Editing a minibinder against a Streptomyces calcium-binding repeat protein

The target was the hemolysin-type calcium-binding repeat-containing protein from Streptomyces.

Target sequence: MKIVSTLLKRAAGPVLVAGLVVTSSATPAAAAQPPGSTAFRIFGGLVGLQARTGVNNVVTASTSTGRLILTDTTGIAIGPGCTRVDANTADCGSAATVTRLAVQLGDGNDSFDGSTANVSTTADAGTGTDSVKTNGRSDTVGVEDNTGGDTVDCGGGTDTVFADSGDTITNCERRF

Starting binder: QGTYILYSGPGVTIRARVRRISKNTTEAELTLRRGKKIYRDIYRFPRSNRRTQRRILRRVFPKFIAKVAAA

Predicted structure:
């Protein structure tokens, strides 16, 4: 039961207040709210981001100093193969060895900006009204959710998009 | 019924085997094979044509690799 574990011990863990030392589990506030997504990297080159149900995620993917960096303003949990930079930022390792970034945004009204990631990306926006930007690699974007209102900018490269008639699609070479 | 190749990379393959298991239900068995390790999961959805199956499989692919990553 996730809810119970978030309230286990407010004071059991370390307390950072100067002059007060308690074993503190005090963080139900530890944004005991589950992160809005999880980032992971498996088998060398498969990087993924999986959004949590019920969240309007705001996700970026970028290549910074040769590392693939994933952010989510709703919080990001760190799965295997990635390391934490902060509550909203994951370092998923060398971008040069990524073979695919797979992003699932789930429900909610989401945004994904991978325009600076420089890695081949497969993004599925799921349901809701979503905004997706990809990069100059060959990417695949799915926004077909039986509702219009999604926006996709595929950027450069040779990209494939799957969309509904009410969606706004720009800079995508192959639309289905 | 049919088989889809979802990913093929160095030492890793991911496939979906899709079959109808009842009048109204289709089952996709996703298998990730890495060397001798095998990861499987099953996704069920309404009976659907091949185009719709491809749409659904694209949607479940990130979920499947997330489950493999968590295992």
């Amino acid at each position: 039961m996730k809810i119970v574990s978030t309230l286990l011990k407010r004071a059991a863990g370390p307390v950072l207040v100067a002059g007060l030392v308690v074993t503190s589990s005090a963080t139900p506030a530890a944004a005991a709210q589950p992160p809005g997504s999880t980032a992971f990297r498996i088998f060398g080159g498969l990087v993924g981001l999986q959004a949590r149900t019920g969240v309007n995620n705001v996700v970026t993917a970028s290549t910074s100093t040769g590392r693939l960096i994933l952010t989510d303003t709703t919080g990001i949990a760190i799965g295997p193969g990635c390391t934490r930079v902060d509550a909203n930022t994951a370092d998923c390792g060398s971008a040069a060895t990524v073979t695919r970034l797979a992003v699932q945004l789930g429900d909610g009204n989401d945004s994904f900006d991978g325009s600076t990631a420089n890695v081949s990306t497969t993004a599925d926006a799921g349901t809701g009204t979503d905004s997706v930007k990809t990069n100059g690699r060959s990417d695949t974007v799915g926004v077909e959710d039986n509702t219009g209102g999604d926006t996709v900018d595929c950027g450069g490269g040779t990209d494939t998009v799957f969309a509904d008639s009410g969606d706004t699609i720009t800079n995508c070479e192959r639309r289905f | 019924q049919g088989t889809y190749i979802l990913y093929s990379g160095p030492g890793v393959t991911i496939r979906a085997r899709v079959r109808r298991i009842s009048k109204n239900t289709t089952e996709a068995e996703l298998t990730l094979r890495r060397g001798k390790k095998i990861y499987r999961d099953i996704y069920r959805f309404p009976r659907s044509n091949r185009r719709t199956q491809r749409r659904i499989l694209r949607r479940v692919f990130p979920k499947f690799i997330a489950k493999v990553a968590a295992a």

All structures and binding changes described here were computed predictions, not experimental observations.

Trial 1 made R58K in the binder's helix, where Arg58 touched target Gly142 and Phe162 and formed a salt bridge with Glu144. The variant scored above the start and became the baseline. Lys58 lay against target Thr140 and Phe162, while binder Arg55 reached Phe162 and binder Arg59 reached Gly142. The smaller side chain may have left its neighbors more room.

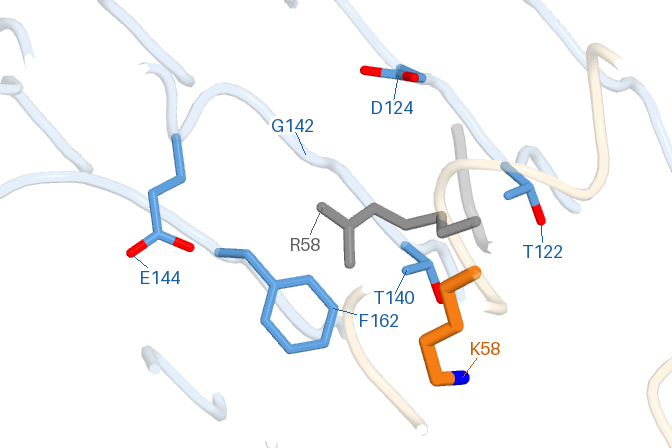
R58K near target Thr140, Glu144 and Phe162, with the old side chain gray, the new one orange and target residues blue. Here and below, any dashes link polar atoms that lie close in one sampled model; the text goes by what most predictions agree on, which may be fewer bonds.

Trial 2, P62S, replaced a helix proline resting on target Ala102, Val103, Gln104 and Thr122. Predicted binding was weaker, so proline stayed. Of those partners, serine kept only Gln104, suggesting that a small polar side chain covered this patch poorly.

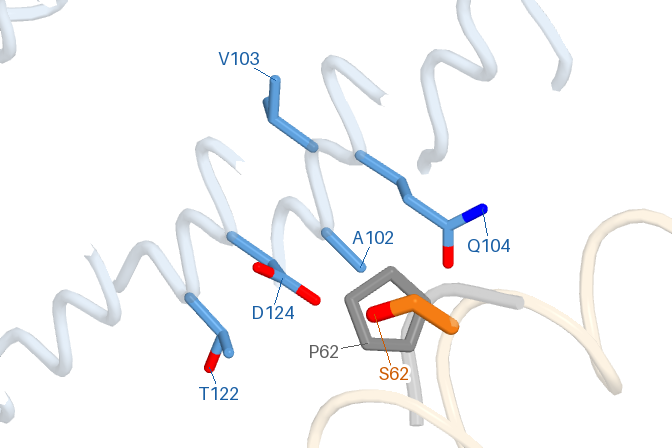
P62S beside target Ala102, Val103, Gln104 and Thr122.

Trial 3 combined L32K+R55K+P62V+K63L. Binder Leu32, in strand 3, touched target Phe43. In the helix, Arg55 met target Glu144 and Phe162, Pro62 covered its patch, and Lys63 met target Gln104. The calculation disfavored the set, and it was dropped. Lys32 kept Phe43, but Lys55 lost Phe162, Val62 reached only Gln104, and Leu63 merely grazed the target. Thinner helix contact was a plausible cause.

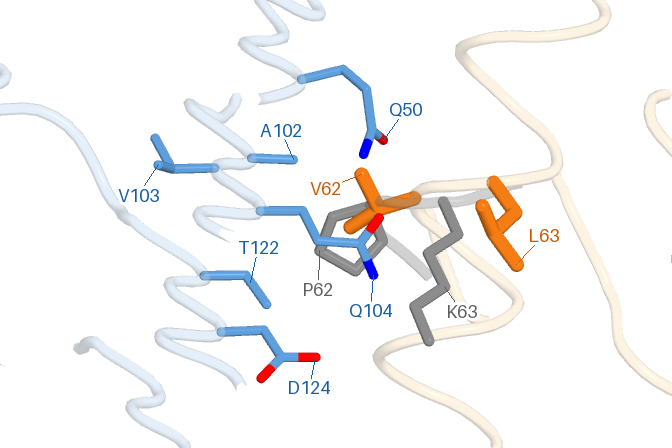
P62V+K63L with target Gln50, Ala102 and Gln104.

Trial 4 made R34N+K58R+R59N+A66D. Binder Arg34, in strand 3, touched target Phe43. Along the helix, Lys58 met target Thr140 and Phe162, Arg59 paired with target Asp124, and Ala66 faced target Phe40 and Gln50. The variant scored far below the baseline and was discarded. It could not be placed reliably on the target, so contacts offered no explanation.

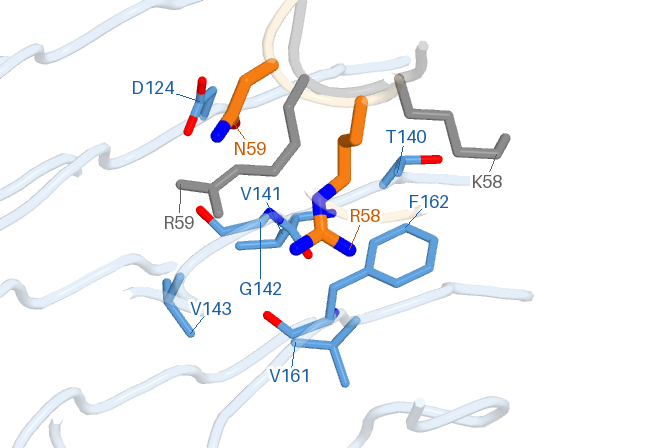
R59N+K58R laid onto the earlier pose, near target Asp124, Thr140 and Phe162.

Trial 5 introduced S48V+R51K+R55H+K58L. The binder's loop residue Ser48 had no stable contact, while helix residue Arg51 touched target Phe176, Arg55 target Glu144 and Phe162, and Lys58 target Thr140 and Phe162. Predicted binding was stronger, and all four edits were carried forward. Leu58 lay against target Asp124 and Phe162, and binder Lys51 and Arg54 formed salt bridges with target Glu144. Val48 and His55 made no lasting contact. Moving the charge pairing along the helix while adding a nonpolar side chain may have helped, though no edit was isolated.

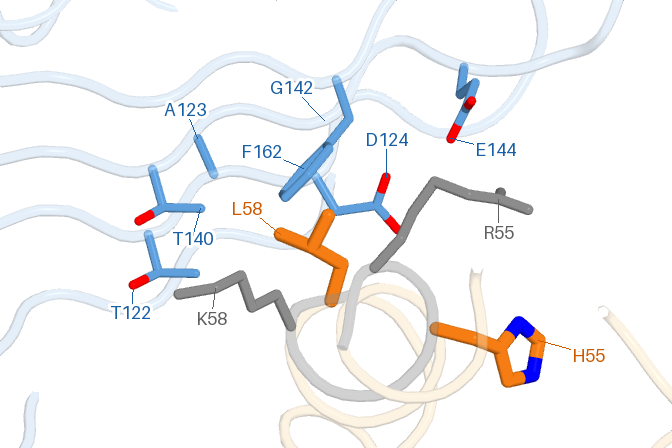
K58L+R55H with target Asp124, Thr140, Glu144 and Phe162.

Trial 6, P62L, changed the helix proline, which by then touched only target Gln104. The calculation favored leucine, and it joined the baseline. Leu62 spanned target Ala102, Val103, Gln104 and Asp124, and binder His55 gained a hydrogen bond to that aspartate. Leucine probably filled the patch better, and it also restored the helical backbone hydrogen-bond donor that proline lacks. Serine had offered that donor too, so the side chain seemed to matter.

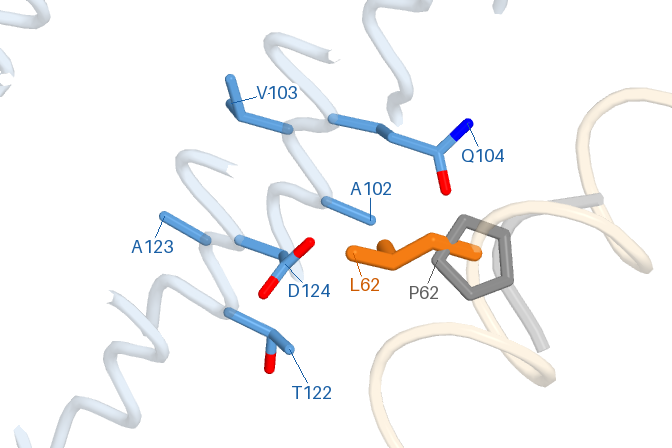
P62L beside target Ala102, Val103, Gln104 and Asp124.

Trial 7 made V12Y+R34Y+R59Q. Binder Val12 and Arg34, in strands 2 and 3, touched target Phe43, and helix residue Arg59 formed a salt bridge with target Asp124. This set scored above the baseline and replaced it. Both tyrosines met Phe43, joined by binder Tyr39, while Gln59 hydrogen-bonded to Asp124. A more aromatic setting may have suited the phenylalanine, but the contributions could not be separated.

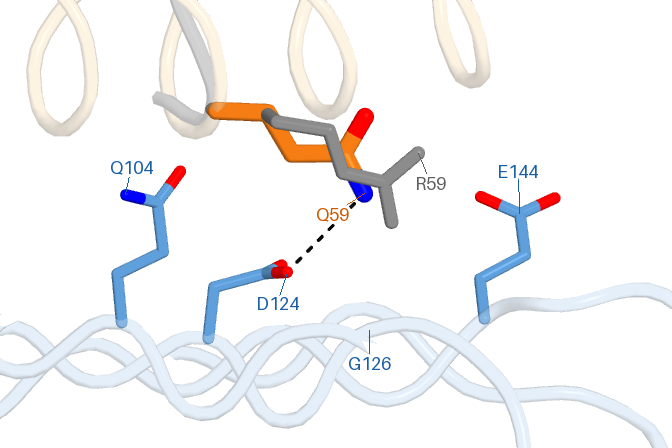
R59Q near target Gln104, Asp124 and Glu144.

Trial 8, L32D, altered the strand 3 leucine touching target Phe43. Predicted binding was far weaker, and leucine was retained. Asp32 made no stable contact, and binder Tyr34 and Tyr39 also lost Phe43, although binder Tyr7 and Ile14 now met it. A charge within this hydrophobic cluster probably disrupted its arrangement.

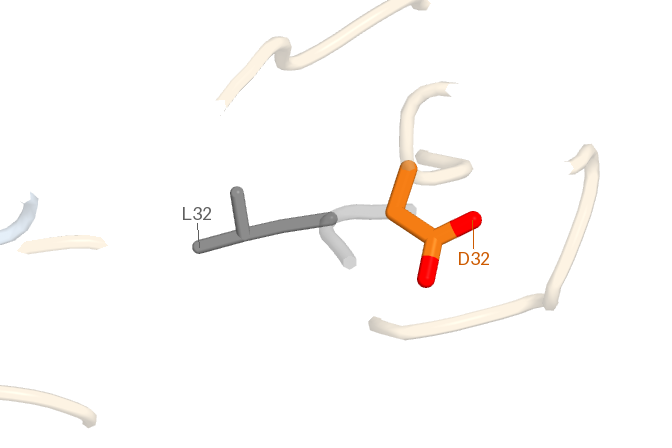
L32D, with the old binder laid onto the new pose and no target residue near enough to draw.

Trial 9 made Y7G in strand 1, where binder Tyr7 lay against target Leu46 and Arg100 and hydrogen-bonded to Thr99. The variant scored below the baseline and was set aside. Glycine kept none of these contacts, so the loss of the ring and its hydroxyl was the likely cost.

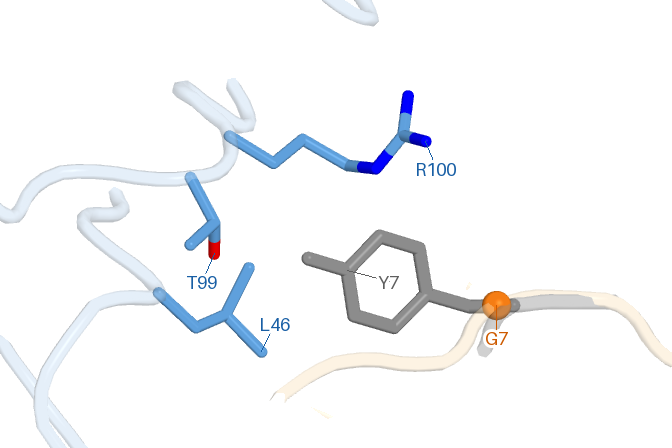
Y7G with target Leu46, Thr99 and Arg100.

Trial 10 combined Y39Q+H55L+L58M+L62I. Binder Tyr39, in strand 4, touched target Phe43. In the helix, His55 now hydrogen-bonded to target Asp124 and Glu144, Leu58 covered target Thr122, Asp124 and Thr140, and Leu62 met target Ala102, Gln104 and Asp124. The combination was disfavored by the calculation, leaving the baseline unchanged. Met58 and Ile62 made broadly similar contacts, but Gln39 left the target and Leu55 kept only target Phe162. Losing the aromatic contact or the histidine's hydrogen bonds could have been responsible.

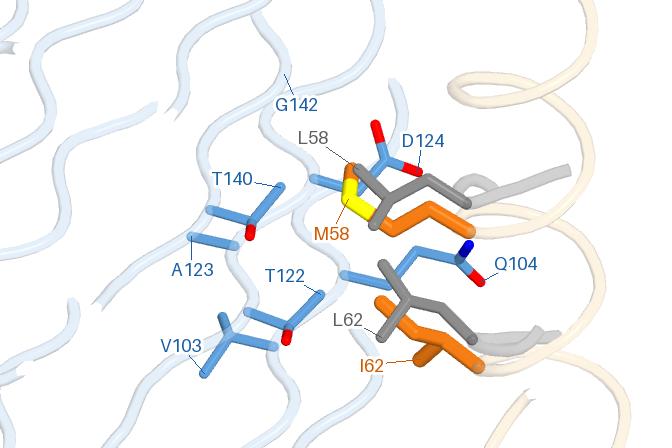
L62I+L58M near target Gln104, Thr122, Asp124 and Thr140.

Trial 11 made Y34H+K51R+H55R+L58A. Binder Tyr34 touched target Phe43, Lys51 met target Glu144 and Phe176, His55 bridged target Asp124 and Glu144, and Leu58 covered target Thr122, Asp124 and Thr140. The variant scored far below the baseline and was not kept. His34 still met Phe43 and both arginines paired with Glu144, but Arg55 lacked the bond to Asp124 and Ala58 had no stable contact. Salt bridges apparently could not replace a close fit, though the edits were tested only together.

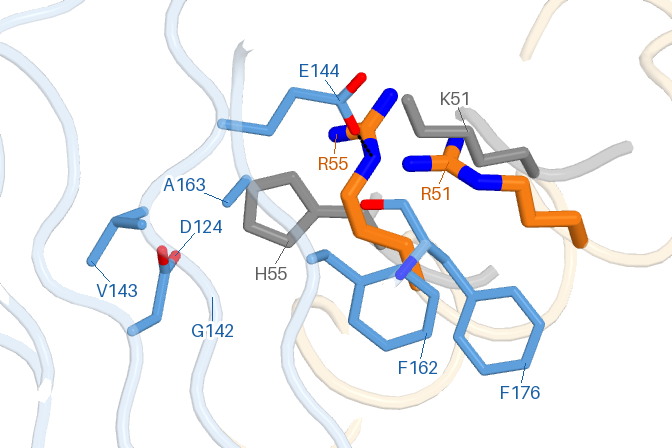
H55R+K51R with target Asp124, Glu144, Phe162 and Phe176.

Trial 12 placed H55R+L62W+K63Y in the helix. His55 bridged the same two target acids, Leu62 covered target Ala102, Gln104 and Asp124, and Lys63 only brushed Gln104. Predicted binding was much weaker, and the baseline stood. No dependable arrangement of the complex emerged, so crowding by tryptophan or loss of the histidine remained conjectures.

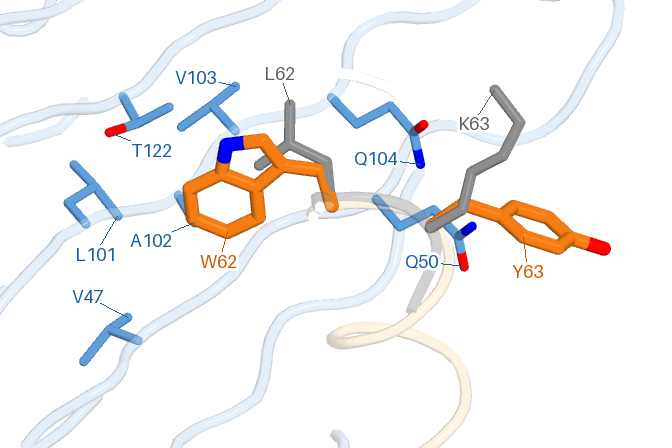
L62W+K63Y laid onto the earlier pose, near target Gln50, Ala102 and Gln104.

Trial 13, A69L, changed an alanine near the helix end that touched target Phe40. The calculation strongly disfavored it, so alanine remained. Leu69 reached target Phe40, Ile42 and Pro80, but binder Ala66 lost Phe40, binder Val68 lost Ile42, and binder Tyr39 lost target Phe43. The larger side chain may have propped its neighbors away from the surface.

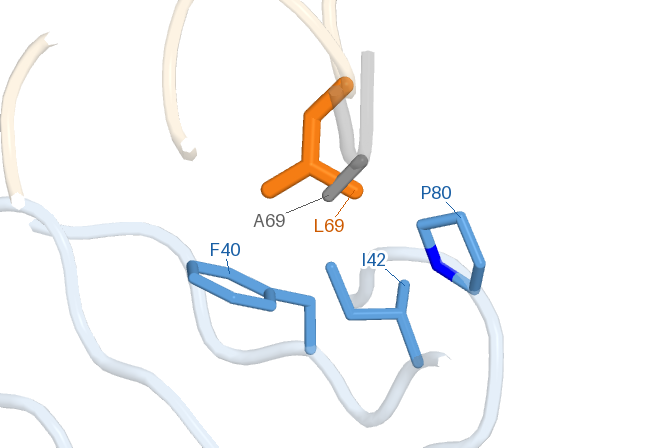
A69L beside target Phe40, Ile42 and Pro80.

Trial 14 made A66L, one helical turn earlier, where alanine faced target Phe40 and Gln50. It scored below the baseline and was dropped. Leucine had the same partners, so the contacts did not explain the result, although space may have been tight.

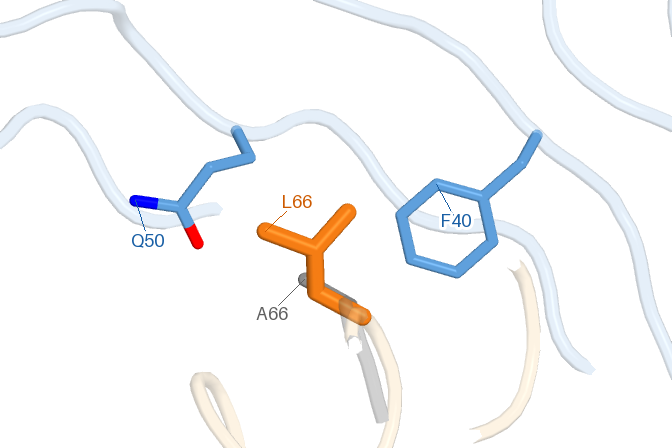
A66L with target Phe40 and Gln50.

Trial 15, L58F, replaced the helix leucine covering target Thr122, Asp124 and Thr140. Predicted binding was weaker, and leucine stayed. Phe58 kept those partners and added target Ala123, but target Glu144 lost its salt bridge to binder Lys51 and a hydrogen bond from binder His55. Accommodating the ring probably disturbed these polar contacts.

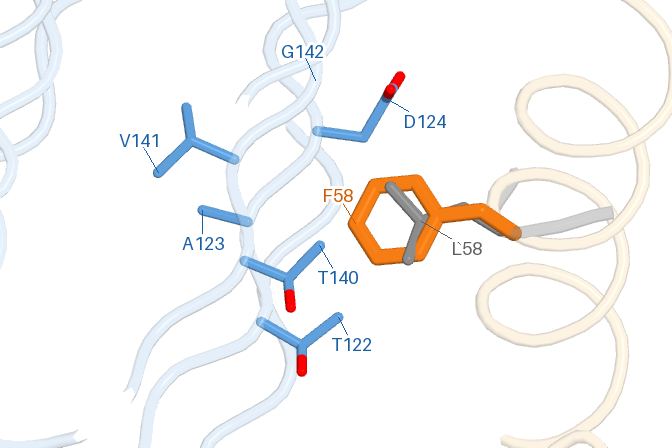
L58F near target Thr122, Ala123, Asp124 and Thr140.

The best design overall was the baseline set in trial 7, which scored far above the start and differed from it by V12Y+R34Y+S48V+R51K+R55H+R58L+R59Q+P62L.

Final binder: QGTYILYSGPGYTIRARVRRISKNTTEAELTLRYGKKIYRDIYRFPRVNRKTQRHILLQVFLKFIAKVAAA

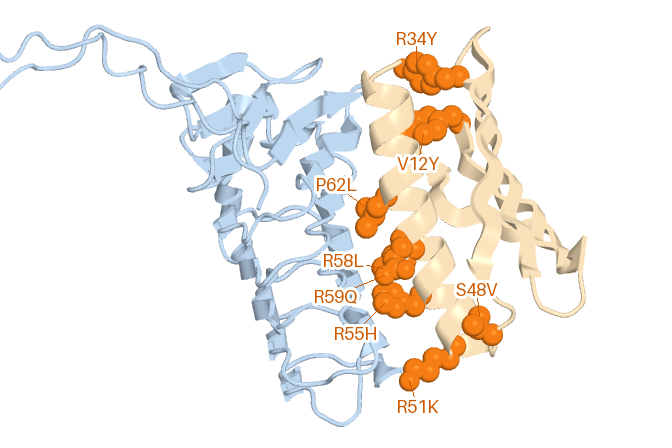
The final complex, with the target pale blue, the binder pale orange and side chains that differ from the start as orange spheres.

On the binder's strands, the predictions favored a hydrophobic, aromatic cluster around target Phe43, built from Leu32 with Tyr12, Tyr34 and Tyr39, plus Tyr7 against target Leu46, Thr99 and Arg100. On the helix, they favored leucines at 58 and 62 across the target's strands and small alanines at 66 and 69 beside target Phe40. The preferred design also met target Asp124 and Glu144 with polar partners, binder Lys51, His55 and Gln59, though these were only ever changed in groups.

The calculation disfavored an acid at binder position 32, removal of the side chain at 7, serine at 62, and added bulk at 58, 66 or 69. A side chain that reached more of the target could still weaken predicted binding when its neighbors lost their own contacts.